# A nanobody against a bacterial CBS domain

The site on this CBS domain-containing protein from Bowmanella posed a problem of mixed chemistry. Its strands and loops placed nonpolar side chains beside acids, bases and exposed backbone groups, and any polar group that a binder covered would need a partner to replace the water it lost. Every judgment of binding here comes from a modelled interface, so structures and outcomes alike were computed rather than measured.

Target sequence: MRIGDLPLRTVIRYVKTTDTLETARQQMLKTNVSSLLVVDSQAAPKAILTSRDMLKVSSTEHVPIASLASRPLLTLSEDADMRQACSLMLEHGCHHVVVVRNEDVVGVLSSLDIVAYYLSL

Starting nanobody: QVQLQESGGGLVQAGGSLRLSCAASGTDLRLFIVGWYRQAPGKQREWVAGINPDGSASYADFVKGRFTISRDNAKNTVFLQMNSLKPEDTAVYYCNRLRIESGSGGSPWGKGTQVTVSS

In silico complex, binder last:
Amino acid sequence: MRIGDLPLRTVIRYVKTTDTLETARQQMLKTNVSSLLVVDSQAAPKAILTSRDMLKVSSTEHVPIASLASRPLLTLSEDADMRQACSLMLEHGCHHVVVVRNEDVVGVLSSLDIVAYYLSL
Amino acid sequence: QVQLQESGGGLVQAGGSLRLSCAASGTDLRLFIVGWYRQAPGKQREWVAGINPDGSASYADFVKGRFTISRDNAKNTVFLQMNSLKPEDTAVYYCNRLRIESGSGGSPWGKGTQVTVSS
């Protein structure tokens, strides 16, 4: 089973590195998502920002997202298997991976998506 | 071979409107996140708007409701409707799919389409 064969989350919400964490928090609330793709001024993906990241600061209103975007963006090919996805998430302590076809973003895989797949067996 | 081609630019007076087109061949745009970008002389390229596979759209703050991105799946084309144009909107406009490295390692940026807004 390739991860690209899963019903990936293709509705990707994103923020810019120059936005504040408050902008990100409001977008998560309005769109009912727990993660956003962070892009720079050239629209290059740099990170996944999560609701958990909001816990790292005392206030979101004036903190630029760039101040938290030091982690490498975790990516996997759509041809990767579920074991590769699980191993990557565990190694980095993360719950989201960007899935690509060549260099094109095709979706985001979460650990919950993997759990949902196993329950559907 | 995937190709994206921009069109619909031109010269327009401030307050006017233009509709840009991004036509694709060699791929189905419904599979991807597609964006419009612009680059003014002496400035870095900046994101303007994006459309997700489900049709939902996002916009840069400077758009302030003036632009609308949309997709016609039958024509495999993404549009940018630009209303209430201002001189500061003058730029070359590009479309591209969201990629891990924007414009590098794979699909270079196209020629774009020039938008010029006179005061």

Residues are numbered sequentially along each chain, without an antibody numbering scheme. All mutations were in the nanobody. Each candidate was built on and compared with the reference, the best design so far, which was initially the starting nanobody.

## The CDR loops against the target's strands

Changing asparagine 52 to phenylalanine, in CDR2, was predicted to be severely damaging. The asparagine had rested against target Val11 and hydrogen-bonded to the backbone of target Ile12, whereas the candidate had no reliable pose. A phenyl ring cannot make that bond and needs more room, and either could explain the loss.

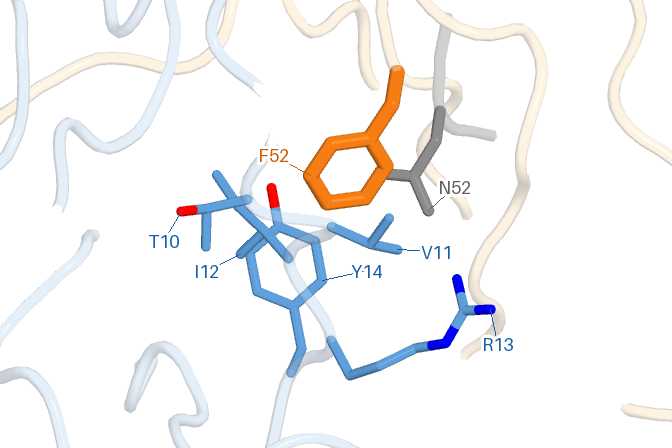
Asparagine 52 to phenylalanine near target Val11 and Ile12, with the old side chain gray, the new one orange and target residues blue. These views use one predicted model apiece and draw its polar contacts as dashes; only those that persist from model to model count as bonds in the text.

With arginine 99 to glutamine, in CDR3, computed binding went down. The arginine had formed salt bridges with target Glu103 and Asp104. Glutamine is polar but uncharged, and it left the placement of the nanobody uncertain, suggesting that the starting design relied on that attraction.

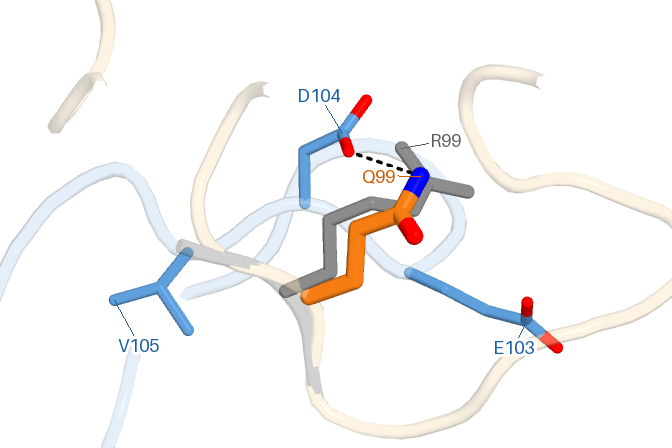
Arginine 99 to glutamine beside target Glu103, Asp104 and Val105.

A candidate combining serine 56 to phenylalanine, leucine 98 to tyrosine and serine 104 to asparagine ranked far lower and could not be placed with confidence. Both serines had been peripheral, but Leu98 had packed against target Pro45 and Val105 while pairing its backbone with Val105. Crowding there was plausible, though the three effects could not be separated.

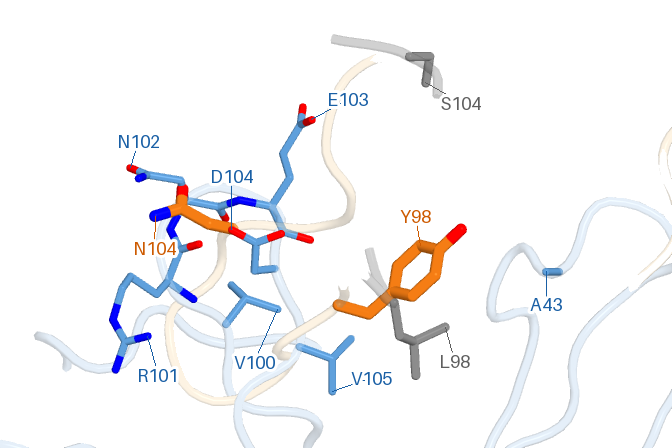
Leucine 98 to tyrosine and serine 104 to asparagine, overlaid on the earlier pose near target Ala43 and Val100 through Val105.

The calculation strongly disfavored isoleucine 33 to proline, serine 58 to arginine and isoleucine 100 to leucine together, and gave no dependable pose. Ile33 had lain against target Ile12, and Ser58 had grazed target Arg13 and Tyr14. Ile100 had packed on target Thr75, Val100 and Val105. Proline removes a backbone hydrogen-bond donor, arginine could repel Arg13, and leucine branches differently, so each was a suspect.

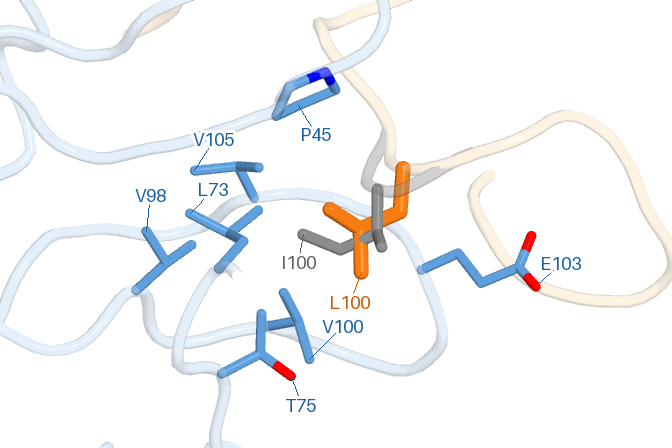
Isoleucine 100 to leucine near target Thr75, Val100 and Val105.

Serine 56 to tryptophan was predicted to be harmful. The serine had only brushed target Val11 and Arg13, yet replacing it left no convincing complex. Lost contacts hardly explained this, and the large indole may instead have disturbed the CDR2 turn.

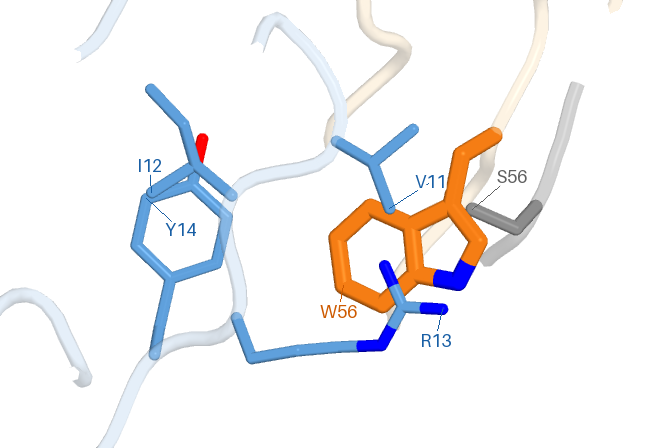
Serine 56 to tryptophan near target Val11 and Arg13.

## CDR3 and its neighbors

Computed binding fell when asparagine 52 to alanine, arginine 97 to asparagine and leucine 98 to isoleucine were combined. The pose became uncertain. Alanine could not keep the hydrogen bond to target Ile12, asparagine could not replace the salt bridge from Arg97 to target Asp104, and isoleucine reshaped the contact with target Pro45 and Val105. No single cause was isolated.

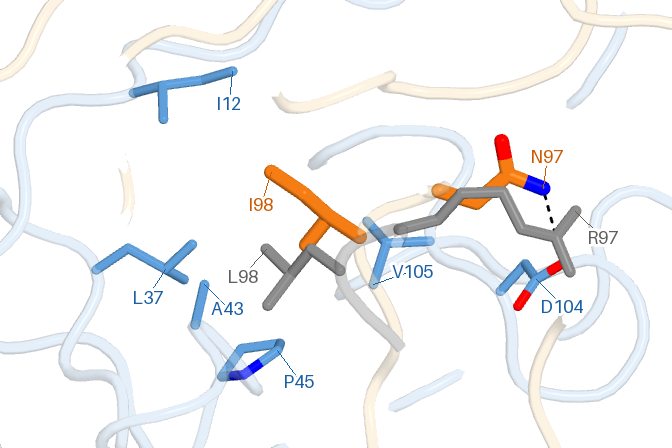
Leucine 98 to isoleucine and arginine 97 to asparagine near target Pro45, Asp104 and Val105.

On its own, leucine 98 to phenylalanine ranked lower, again without a trustworthy pose. Both side chains are hydrophobic, so the space beside target Pro45 and Val105 seemed to select for shape. A rigid ring there might also strain the adjacent backbone pairing.

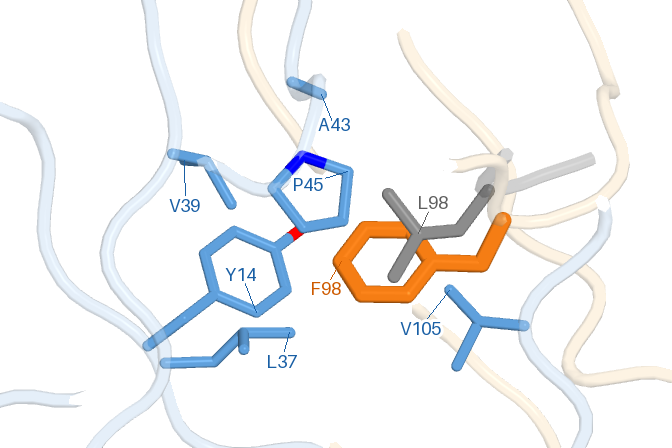
Leucine 98 to phenylalanine among target Tyr14, Ala43, Pro45 and Val105.

Glycine 106 to leucine was predicted to be tolerated, with essentially no change in rank. Neither residue made lasting contact with the target. The pose shifted, moving nanobody Ile33 from target Ile12 to Thr10 and Val106, but other gains and losses apparently cancelled. The starting design remained the reference.

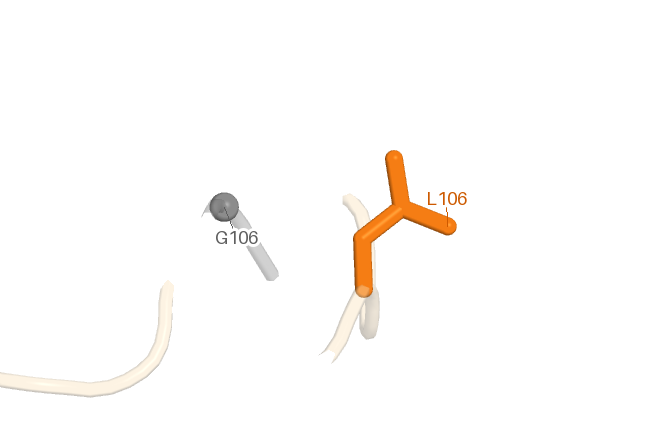
Glycine 106 to leucine, with the old binder overlaid on the new pose and no target residue close enough to draw.

## CDR1, CDR2 and the adjoining CDR3 surface

Proline 53 to arginine was predicted to be advantageous, and this candidate became the reference. The proline had touched target Thr10, while the arginine packed against target Val106. Nanobody Ile33 also reached Val106, Leu31 met target Arg101, and Ser58 hydrogen-bonded to the backbone of target Ile12. The longer side chain, or the freer backbone, may have let both loops settle more closely.

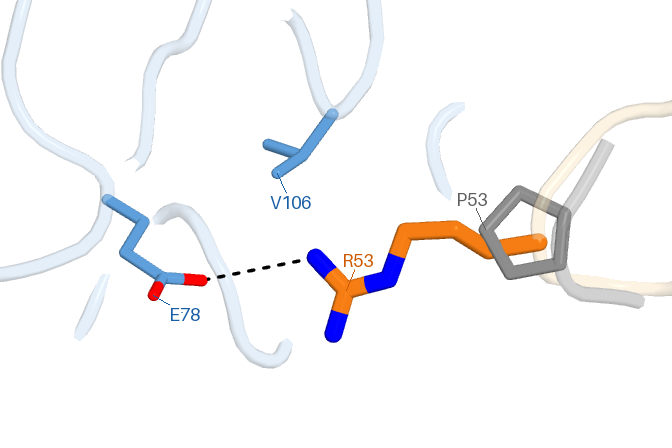
Proline 53 to arginine near target Glu78 and Val106, with the old binder overlaid on the new pose.

Computed binding went up with leucine 31 to aspartate, alanine 57 to threonine and glutamate 101 to serine, and all three were carried forward. Asp31 kept the packing against target Arg101 and added a salt bridge. Thr57 only skimmed target Arg13, while Ser101 gave up the glutamate's salt bridge to target Lys46. The new charge pair was an appealing explanation, but the gain belonged to the set.

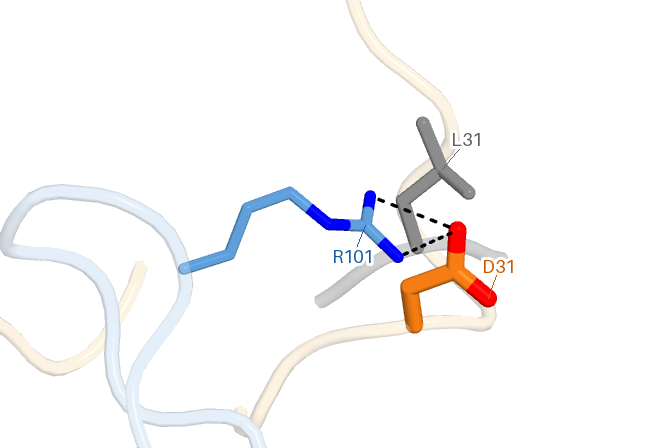
Leucine 31 to aspartate beside target Arg101.

Asparagine 52 to valine, arginine 99 to glycine and serine 101 to phenylalanine were jointly disfavored. Position 52 touched the target only lightly before and after. Gly99 lost the salt bridges and packing at target Glu103 and Asp104, although Phe101 now leaned on Glu103. Nanobody Arg53 gained a salt bridge with target Glu78 but also approached the like charge of target Arg101. The new contacts apparently did not repay these costs.

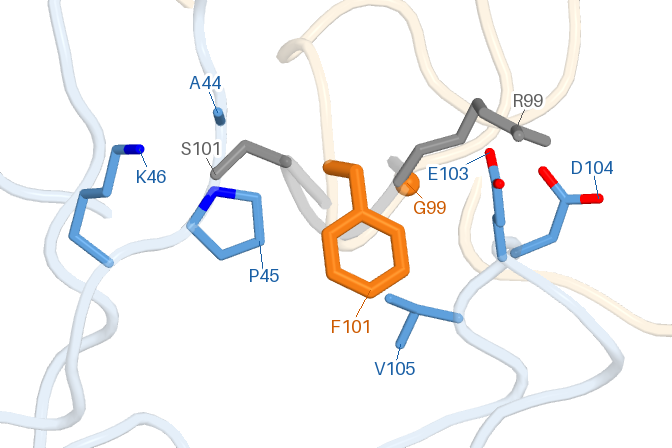
Arginine 99 to glycine and serine 101 to phenylalanine near target Lys46, Glu103 and Asp104.

Three CDR3 mutations, arginine 99 to tyrosine, serine 101 to isoleucine and serine 102 to arginine, were predicted to be very damaging. No credible pose remained. They replaced the arginine that bridged to target Glu103 and Asp104, and the serine at 102 that hydrogen-bonded to Glu103. Moving the positive charge along the loop did not rescue this combination.

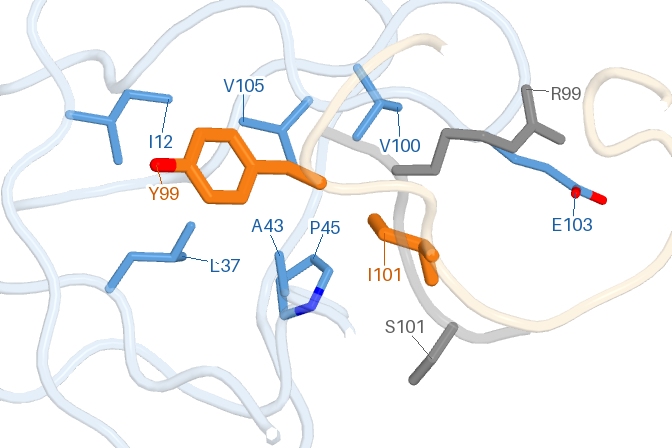
Arginine 99 to tyrosine and serine 101 to isoleucine near target Pro45, Glu103 and Val105.

The candidate with aspartate 31 to leucine, arginine 53 to proline and serine 58 to asparagine ranked lower. Leu31 lost the salt bridge to target Arg101, and nanobody Phe32 lost its packing there. Pro53 could not keep the hydrogen bond that arginine had by then formed with the backbone of target Gly4. Asn58 left target Arg13 and made only faint contact with Thr10 and Ile12. The two reversions plausibly drove the decline, though neither was tested alone.

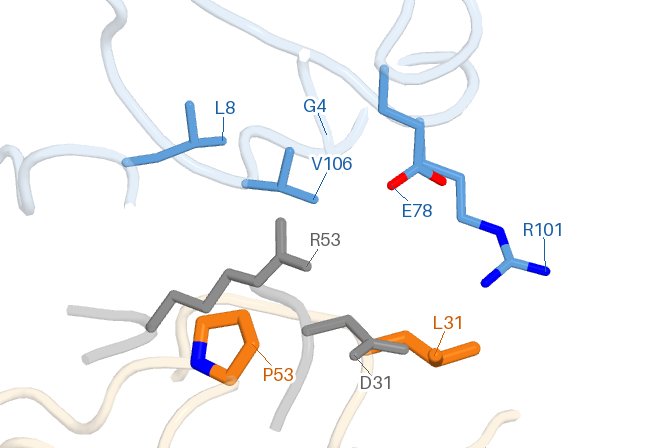
Arginine 53 to proline and aspartate 31 to leucine near target Gly4, Arg101 and Val106.

## From the CDR3 strand across to CDR2

Leucine 98 to tyrosine, now alone, was strongly disfavored by the calculation and yielded no reliable placement. In this reference, the leucine nestled among target Tyr14, Ala43, Pro45 and Val105. As with phenylalanine, the ring probably fitted poorly, and its hydroxyl may have lacked a partner.

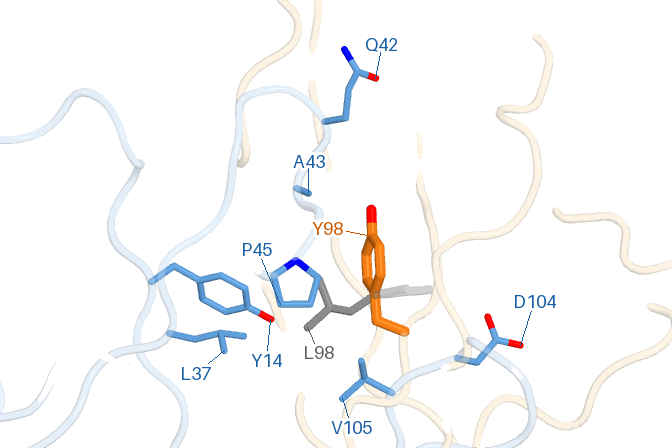
Leucine 98 to tyrosine, overlaid on the earlier pose among target Tyr14, Ala43, Pro45 and Val105.

Arginine 99 to glutamine returned on the newer background and was predicted to be harmless, ranking about level. Both salt bridges disappeared, but glutamine packed on target Asp104 and hydrogen-bonded to it. Contacts acquired since the start may have made the charge dispensable. The reference kept its arginine.

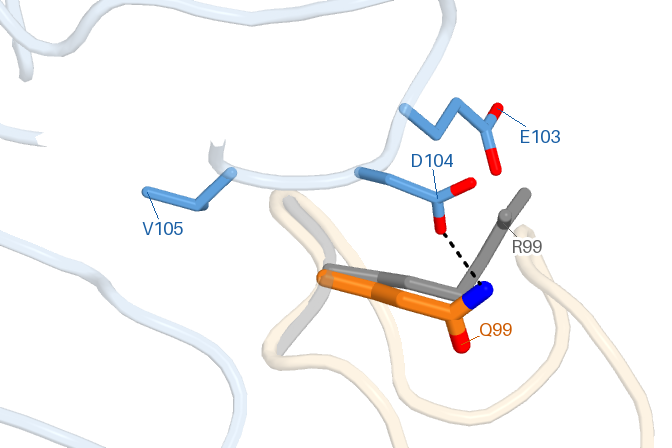
Arginine 99 to glutamine beside target Glu103 and Asp104.

Computed binding hardly moved with serine 104 to lysine, which was not retained. The serine's hydrogen bond to target Glu103 was lost, and the lysine found no steady partner. That bond, near the loop's tip, seemed to contribute little.

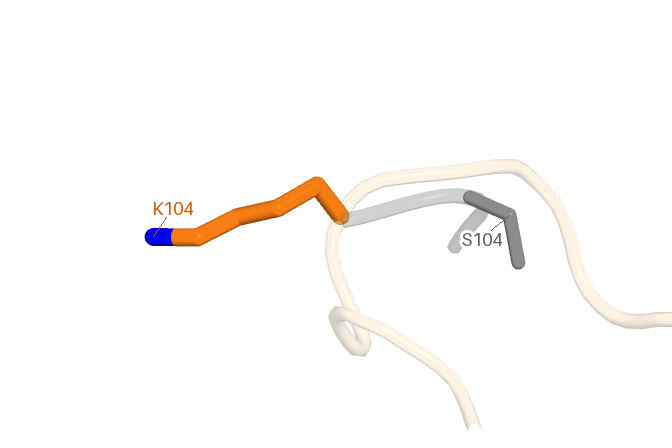
Serine 104 to lysine, with the old binder overlaid on the new pose and no target residue within drawing range.

Phenylalanine 32 to leucine, isoleucine 33 to lysine and serine 102 to asparagine together ranked far lower. Phe32 had spanned target Arg101, Asp104 and Val106, whereas leucine reached only Asp104. Lys33 kept the backbone hydrogen bond to target Val105 but lost the packing against it, and Asn102 dropped the bond to target Glu103. Thinner nonpolar coverage by CDR1 was a likely contributor.

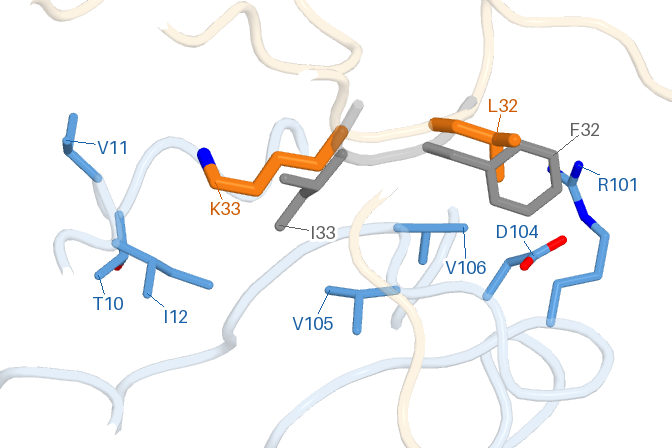
Phenylalanine 32 to leucine and isoleucine 33 to lysine near target Ile12, Arg101 and Asp104 through Val106.

By itself, serine 58 to asparagine was predicted to be helpful, and it entered the reference. The serine had rested on target Arg13, while the asparagine hydrogen-bonded to the backbone of target Ile12 and packed on Tyr14. Nanobody Trp47 gained a backbone bond to target Ser41, though Tyr37 left target Ala43. The longer amide seemed to suit this strand, a benefit not seen when it accompanied the reversions at 31 and 53.

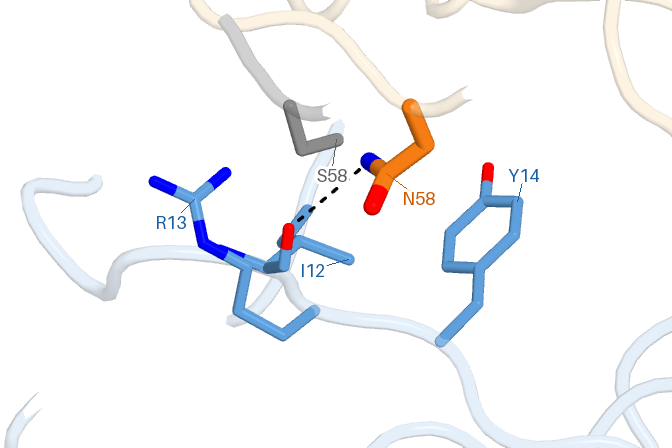
Serine 58 to asparagine beside target Ile12, Arg13 and Tyr14.

## What the site favors

That candidate was the best overall, carrying Asp31, Arg53, Thr57, Asn58 and Ser101. It ranked far above the start, with a moderately confident predicted interface.

Final nanobody: QVQLQESGGGLVQAGGSLRLSCAASGTDLRDFIVGWYRQAPGKQREWVAGINRDGSTNYADFVKGRFTISRDNAKNTVFLQMNSLKPEDTAVYYCNRLRISSGSGGSPWGKGTQVTVSS

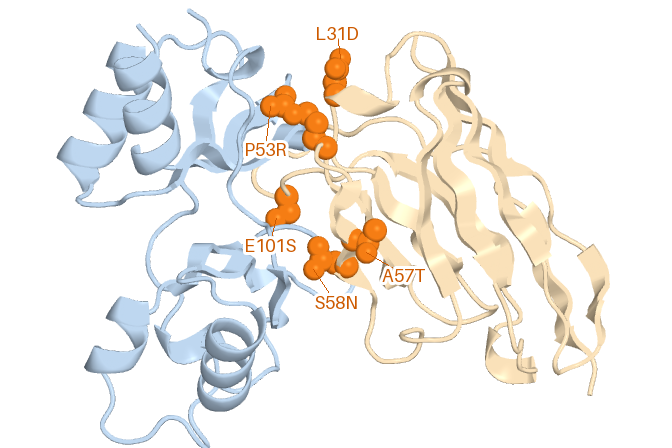
The final complex, with the target pale blue, the binder pale orange and side chains that differ from the start as orange spheres.

The predictions favored a binder that paired its backbone with the target's strand, through Ile33 and Leu98 at target Val105 and through Ile100 at target Glu103. Aliphatic side chains accompanied those bonds, with leucine preferred at 98, while the ring of Phe32 covered target Arg101, Asp104 and Val106.

Around this core, the favored design matched charges, setting Asp31 against target Arg101, and Arg97 and Arg99 against target Asp104 and Glu103. Glutamine could stand in at 99 only on the improved background. In CDR2, the predictions favored a long arginine at 53, reaching target Val106 and the backbone of Gly4 and Leu6, and small amides at 52 and 58 beside target Ile12. They argued against aromatic rings at 52, 56 and 98, and found nothing to gain from the larger side chains tried alone at 104 and 106.